Designing a minibinder against the DNA-binding protein HU

Our starting design is a 91-residue minibinder that sits against the strands and loops of the DNA-binding protein HU. All structures and binding outcomes here are predicted by computer, not measured.

Target: MAKKLMKDDIINSVVDKTGLSKKDAGAAVEAFTSTVQDALKKGDSIGLIGFGTFEVRTRAAREGRNPQTGAALKIPKKKVPAFKAGKKLKDAVS

Starting design: GKPPEIKVMFEYYEGKGLPKVLVMEAYDKNDKLLKKDKFEMDNPDEIDEDFAKEHIKDLKLDDYDISMAEDEEKFEDGTTIKFFDPEFTKK

Folding the sequences together gives this model.
């Protein structure tokens, strides 16, 4: 069964890989996710060579029809966060 | 590489006690419909990059990597749409 790793698992892995204290590793992990949020909030992207890119995509507003009922729907414009995996990361899982 | 001049969408409709439906549509740059499929489907977790590749393989996008953006809208009539929007990047 695949395991779902949580934030604490990531922090422990950082401790193991770097020798940082758990406190400092935790602070670093939290700083990383906050940086991603702040950048995407501004509409910026974050590219990590060898890993992937965090970015914002825009889904345009449109009118559609519910295929279940035939009823008209107004689908709003929306900004959607996304991650685009880089080649190295894709190769790691294939 | 530049993205292809094809736009693809996957929209998964659920709610109101009706069969859940996935709609796939593909358009060219001039908004001409190239392909439209509709499926009853119970499990939206099946909609991943491999699923997308299988349903667009006839659109000659083999040279592109796919990255899916996922989103959800809930409507006043009880309908929920889950969006699975592929973006194509030249390999």
């Amino acid at each position: 069964m695949a395991k779902k790793l949580m934030k604490d698992d990531i922090i422990n892995s950082v401790v193991d890989k770097t020798g940082l204290s758990k406190k400092d590793a935790g602070a670093a992990v939290e700083a990383f996710t906050s940086t991603v949020q702040d950048a995407l909030k501004k509409g910026d992207s974050i590219g990590l060579i060898g890993f992937g890119t965090f970015e914002v995509r825009t889904r345009a507003a449109r009118e559609g029809r519910n295929p279940q009922t035939g009823a008209a729907l107004k689908i709003p414009k929306k900004k959607v966060p996304a991650f685009k995996a880089g080649k190295k990361l894709k190769d790691a899982v294939s | 590489g530049k993205p292809p001049e094809i736009k693809v969408m996957f929209e998964y409709y659920e709610g109101k006690g009706l069969p859940k439906v996935l709609v796939m549509e593909a358009y060219d740059k001039n908004d001409k419909l190239l392909k439209k499929d509709k499926f009853e489907m119970d499990n939206p977790d099946e909609i991943d990059e491999d699923f997308a590749k299988e349903h667009i393989k006839d659109l000659k996008l083999d040279d592109y990597d796919i990255s899916m953006a996922e989103d959800e809208e809930k409507f006043e009539d009880g309908t929920t749409i889950k969006f699975f929007d592929p973006e194509f990047t030249k390999k």

The binder's first three strands and a loop gather around target Asn66, Pro67 and Gln68. Its fourth and fifth strands meet target Leu73 and Ile75 and a basic stretch that includes Arg57, Arg59, Lys78 and Lys84. Each design adds mutations to the parent sequence, the best binder predicted so far, and is compared with it.

Suppose we order the M9E+F83D variant. Should it bind better or worse than the parent sequence?

Prediction: Far worse. No reliable complex emerges. Binder Met9 only grazes target Arg62, but binder Phe83 rests on target Arg59 and Ile75. Putting a charge beside that isoleucine may be the costlier change.

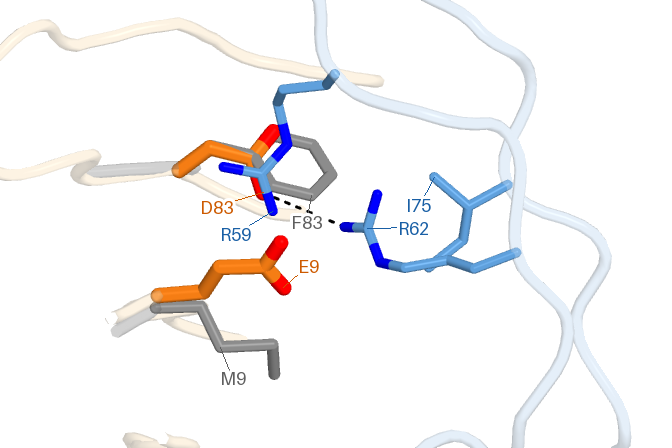
F83D and M9E near target Arg59, Arg62 and Ile75, with old side chains gray, new ones orange and target residues blue. These views use one predicted model apiece and draw its polar contacts as dashes; only those that persist from model to model count as bonds in the text.

Does F75Y+F83L+E87L raise, lower or preserve binding?

Prediction: It lowers it sharply. The binder's placement becomes uncertain. In the parent, both phenylalanines touch target Ile75, and Glu87 pairs with target Arg57 and Lys84. Altering the packing while removing salt bridges may be too much at once.

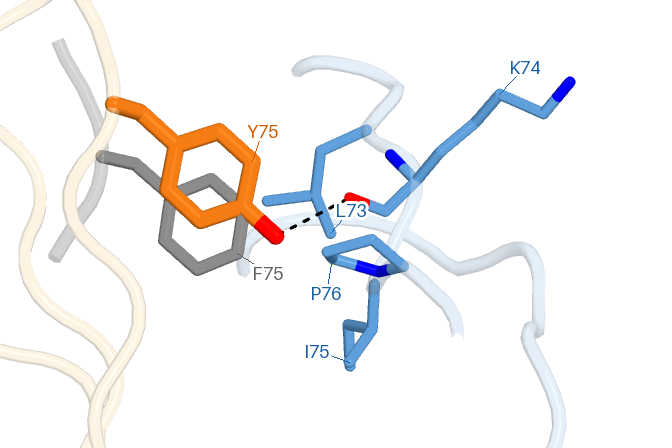
F75Y beside target Leu73, Lys74, Ile75 and Pro76.

How would M9R+F75D change the interaction?

Prediction: It likely wouldn't change it. Binder Asp75 gives up the ring's packing on target Leu73 and Ile75, while binder Arg9 leans on target Arg62 despite their like charges. New contacts from binder Tyr13 to target Gln68 and Leu73 may compensate. The parent stays.

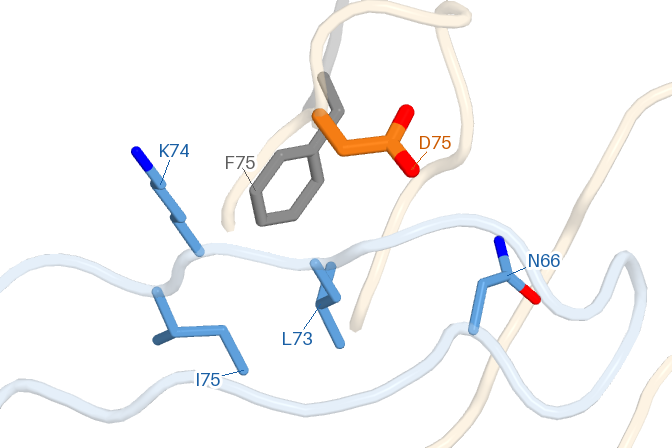
F75D with target Asn66, Leu73, Lys74 and Ile75.

Would P19V+D65E+F75E bind better or worse?

Prediction: Worse. Binder positions 19 and 65 keep their bonds to target Gln68 and Lys90. Binder Glu75 touches target Leu73 but not Ile75, and binder Glu72 loses its backbone hydrogen bond to target Lys78. Since an acid at 75 was just tolerated, the wider loosening may matter more.

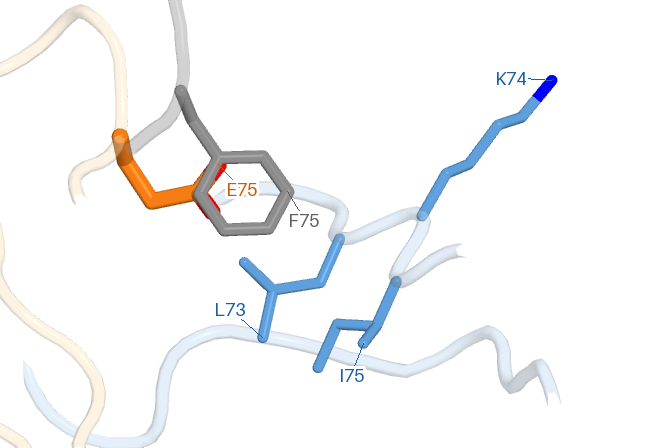
F75E next to target Leu73, Lys74 and Ile75.

Is binding raised, lowered or preserved by Y13F+D71S+E73D?

Prediction: It is raised. Binder Phe13 still covers target Asn66 and Pro67, though no longer Gln68. Binder Ser71 trades salt bridges with target Arg59 and Lys78 for a hydrogen bond to Arg59, and binder Asp73 now pairs with both. One well-placed acid may serve better than two crowded ones. This becomes the parent.

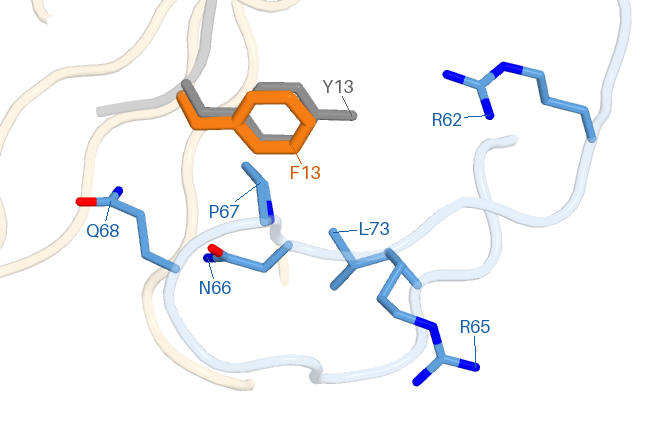
Y13F among target Arg62, Arg65, Asn66, Pro67, Gln68 and Leu73.

What would M9Y+P19K do to the interaction?

Prediction: It would strengthen it. Binder Tyr9 takes over methionine's contact with target Arg62, and aromatic rings generally suit arginine's flat end. Binder Lys19 keeps the backbone bond to target Gln68. Elsewhere, binder Glu25 and Thr89 gain bonds to target Arg62 and Lys84, respectively. Both mutations carry forward.

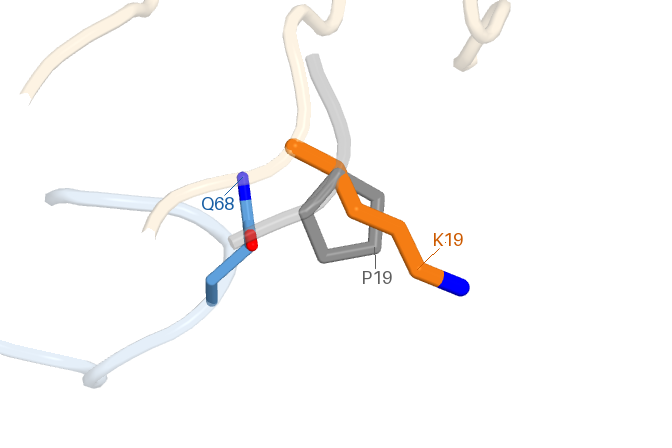
P19K beside target Gln68.

If we order E11D+V21E+E87K, should we expect better or worse binding?

Prediction: Better; binding improves. Binder Asp11 keeps the salt bridge to target Arg62, and Glu21 hydrogen-bonds to target Gln68, which valine only brushed. Binder Lys87 turns a repulsion from target Glu55 into a salt bridge, though it surrenders those to target Arg57 and Lys84. The gains apparently outweigh this and the loss of the recent Glu25 and Thr89 bonds. All three join the parent.

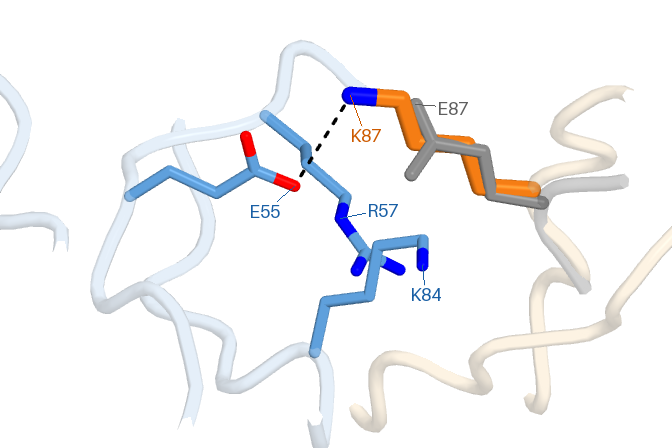
E87K with target Glu55, Arg57 and Lys84.

Will L18I+S67F+D85T raise, lower or preserve binding?

Prediction: It lowers it greatly. Binder Ser67 hydrogen-bonds to target Arg57 and the backbone of target Phe83. A phenylalanine there adds packing but, lacking a hydroxyl, keeps only the backbone bond to Arg57. Binder Ile18 also slips from target Gln68. A new backbone bond from binder Thr85 to target Arg57 seems insufficient compensation.

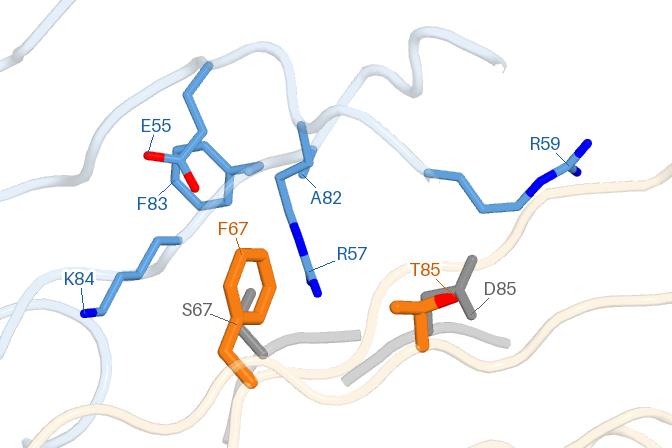
S67F and D85T around target Glu55, Arg57, Arg59, Ala82, Phe83 and Lys84.

How would K19A+M68E+D73M affect the interaction?

Prediction: It would weaken it severely. The binder finds no dependable position. Methionine cannot replace binder Asp73's salt bridges to target Arg59 and Lys78, a plausible cause. However, binder Lys19's side chain at target Gln68 also goes, and position 68, on the interface's fringe, gains a charge.

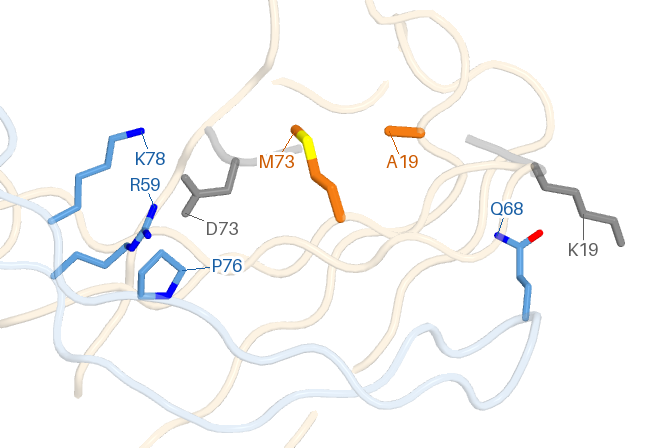
D73M and K19A laid onto the earlier design's pose, with target Arg59, Gln68, Pro76 and Lys78.

Does L18H+M68A+T89Y bind better or worse than the parent?

Prediction: Much worse. Binder His18 gains a hydrogen bond to target Asn66, and Tyr89 bonds to target Glu55 and Arg57, while Ala68 remains marginal. But binder Lys87 loses its salt bridge to target Glu55, and Phe13 leaves target Asn66. The newcomers may be displacing more useful partners.

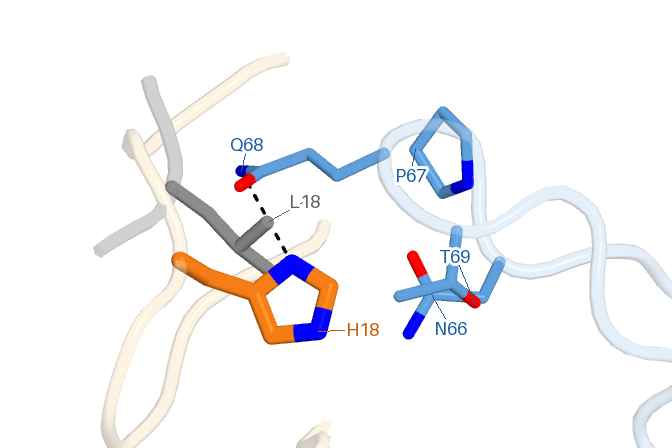
L18H near target Asn66, Pro67, Gln68 and Thr69.

Does D11E+F13Y+D85E raise binding, lower it or leave it alone?

Prediction: It lowers it. The two reversions keep their contacts, and binder Glu85 reaches target Arg59. Yet binder Tyr9 and Val23 leave target Arg62 and Pro67, and binder Ser67 loses its bond to the target Phe83 backbone. Slightly larger side chains may nudge the binder out of place.

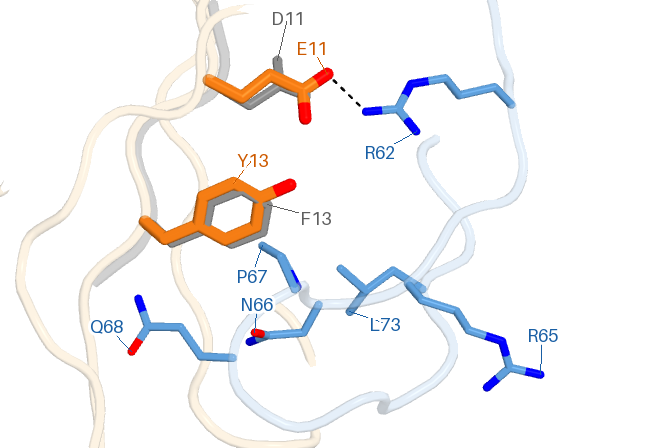
F13Y and D11E with target Arg62, Arg65, Asn66, Pro67, Gln68 and Leu73.

How would the interaction respond to V23P+E70D+T89V?

Prediction: It would weaken greatly. Binder positions 23 and 89 lose their packing on target Pro67 and Lys84, while 70 stays peripheral. Binder Glu21 and Ser67 each drop a hydrogen bond. Proline lacks a backbone amide hydrogen and may distort the second strand.

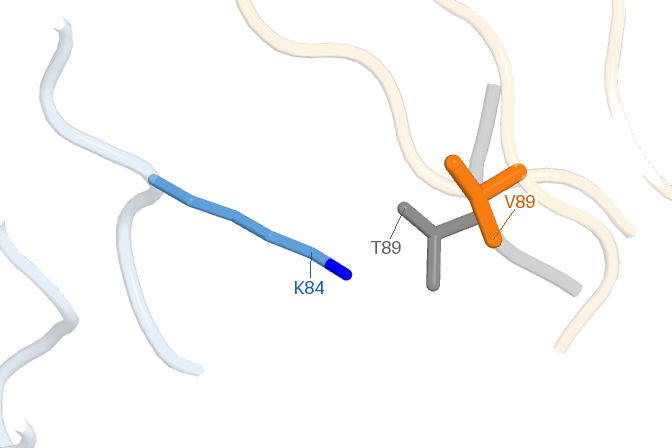
T89V beside target Lys84.

Would an order of L18V+A69V+E72K give us better or worse binding?

Prediction: Worse; binding drops. Binder Val69 adds packing on target Val80 and Ala82, and Lys72 keeps the backbone bond to target Lys78. But the shorter Val18 hardly reaches target Gln68, and binder Glu21 and Ser67 again lose bonds. Extra bulk at 69 may hold the strands apart.

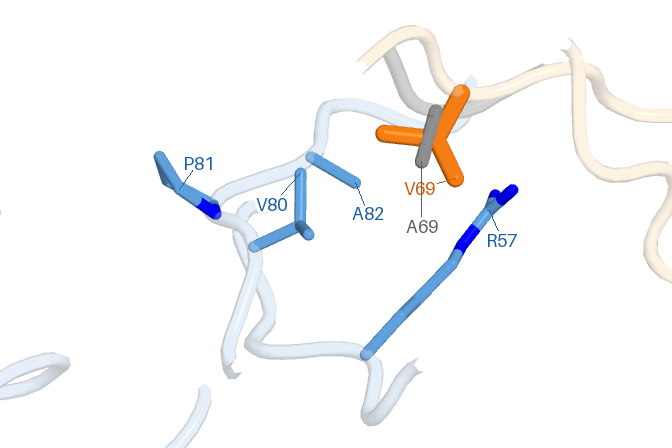
A69V against target Arg57, Val80, Pro81 and Ala82.

Should I66Y+D73E+F83Q raise, lower or preserve binding?

Prediction: It lowers it steeply. Binder Glu73 pairs with target Lys78 but no longer Arg59, Gln83 loses target Ile75, and Tyr66 finds no lasting partner. Binder Ser67 also sheds two hydrogen bonds. The starting design accommodates Glu73, but has Asp71 to pair with target Arg59, so context probably matters.

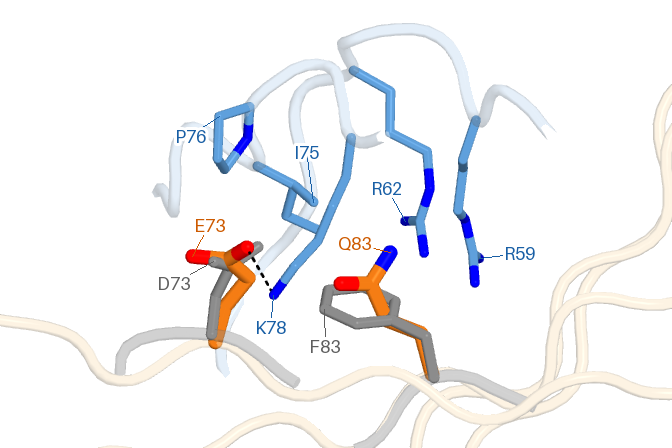
D73E and F83Q with target Arg59, Arg62, Ile75, Pro76 and Lys78.

How would Y9F+D11P+D73Q alter the interaction?

Prediction: It would weaken it markedly. Binder Phe9 still lies on target Arg62, but Pro11 forfeits the salt bridge there. Neutral Gln73 keeps target Pro76 while losing the bridges to target Arg59 and Lys78. Removing both acids from this basic surface probably explains much of the drop.

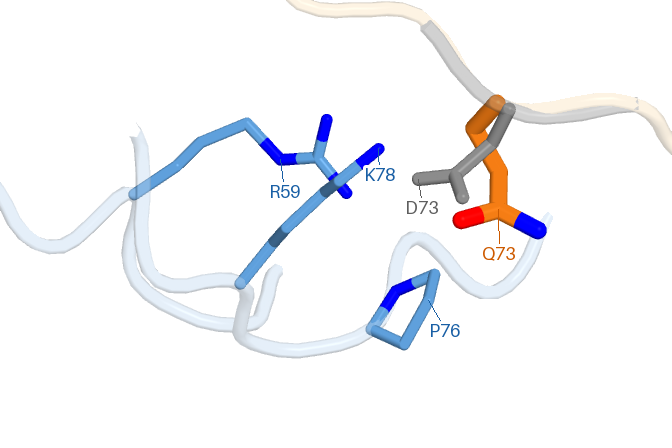
D73Q near target Arg59, Pro76 and Lys78.

Is L18S+S67W+D73L a better or worse binder than the parent?

Prediction: Far worse. No trustworthy arrangement appears, so we can only reason from the parent. Serine offers less surface to target Gln68, tryptophan replaces the hydrogen-bonding hydroxyl at binder position 67, and leucine cannot pair with target Arg59 or Lys78. Any of these could contribute.

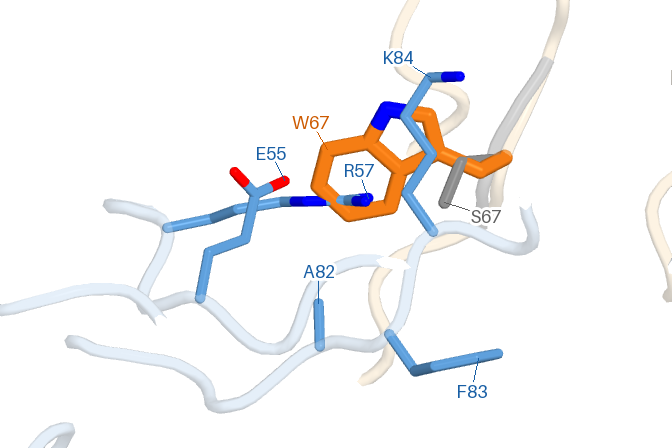
S67W laid onto the earlier design's pose, with target Glu55, Arg57, Ala82, Phe83 and Lys84.

Would Y9E+A69Q+E70R raise, lower or preserve binding?

Prediction: It would lower it substantially. Binder Glu9 gains a salt bridge to target Arg62, Gln69 reaches target Val80, and Arg70 contributes little contact. Meanwhile binder Ser67 loses all its hydrogen bonds. As with valine, a larger residue at 69 may pry its neighbor loose.

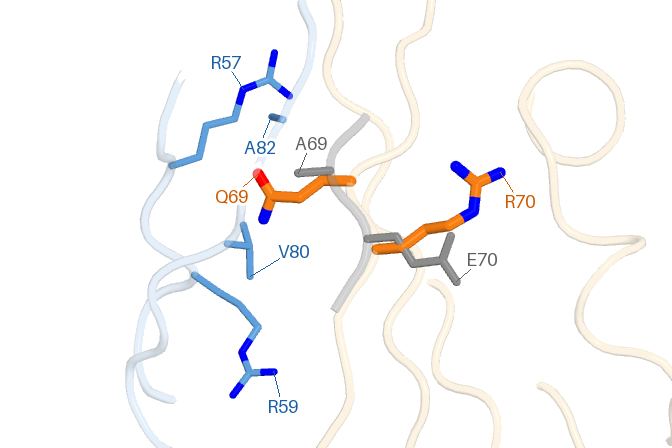
A69Q and E70R around target Arg57, Arg59, Val80 and Ala82.

How would K38Y+M68E+D77S change the interaction?

Prediction: It would weaken it considerably. Binder Tyr38 gains packing on target Pro67, Glu68 only skims target Arg57, and Ser77 loses faint contacts around target Asn66. Binder Ser67 and Ala69 lose contacts too, perhaps because their neighbor changes, but the size of the drop is not well explained.

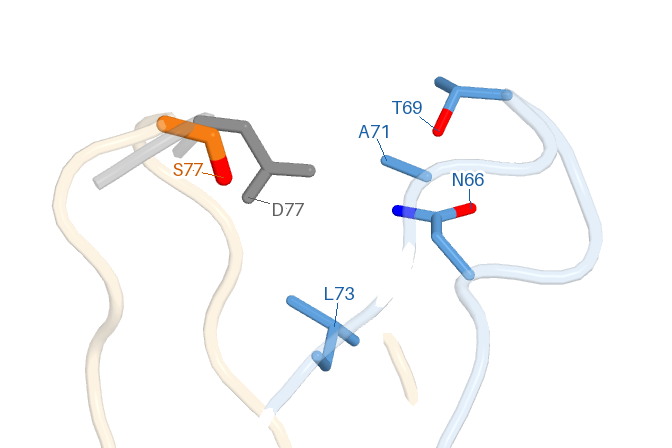
D77S with target Asn66, Thr69, Ala71 and Leu73.

Should D65N+M68V bind better or worse?

Prediction: Worse. Both binder positions make only glancing contact before and after. Removing an acid near target Lys90 may cost some attraction, and binder Ser67 again loses its bond to the target Phe83 backbone, though neither cause is isolated.

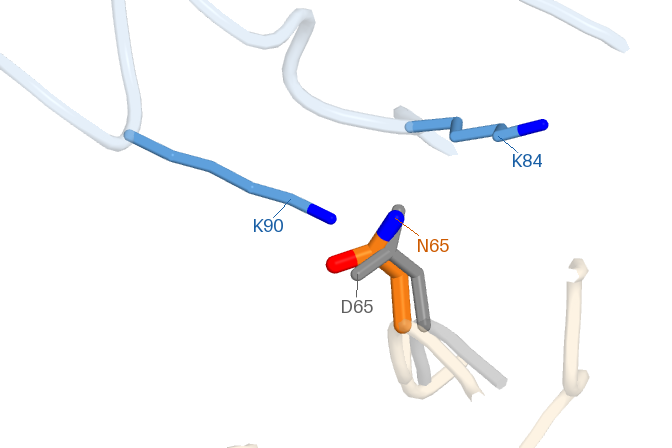
D65N near target Lys84 and Lys90.

The best design therefore combines Y13F+D71S+E73D, M9Y+P19K and E11D+V21E+E87K. It is predicted to bind far better than the start, with a confidently modelled interface.

Final design: GKPPEIKVYFDYFEGKGLKKELVMEAYDKNDKLLKKDKFEMDNPDEIDEDFAKEHIKDLKLDDYDISMAESEDKFEDGTTIKFFDPKFTKK

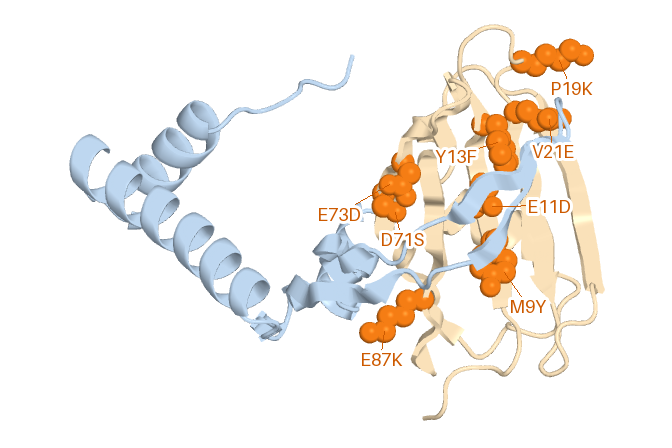
The final complex, with the target pale blue, the binder pale orange and side chains that differ from the start as orange spheres.

What does this target want? Mutations came in groups, so individual credit remains an inference. Along the binder's fourth strand, the predictions favor serine at 67 for hydrogen bonds to target Arg57 and the Phe83 backbone, small residues at 69 and 71, and aspartate at 73 between target Arg59 and Lys78. On the fifth, they favor phenylalanine at 83 against target Arg59 and Ile75, and lysine at 87 facing target Glu55. Binder Phe75 also packs on the target but appears more negotiable.

Opposite target Arg62, the predictions favor tyrosine at 9 and an acid at 11. Around target Asn66 to Gln68, they favor binder Phe13, Leu18, Glu21 and Val23, plus a backbone bond from Lys19.

They disfavor bulk at 67 or 69, neutral residues at 73, prolines at strand positions 11 and 23, and replacing binder Phe83 or the outwardly unimportant Met68. Added contacts repeatedly fail to improve predicted binding when established hydrogen bonds and salt bridges are lost along the way.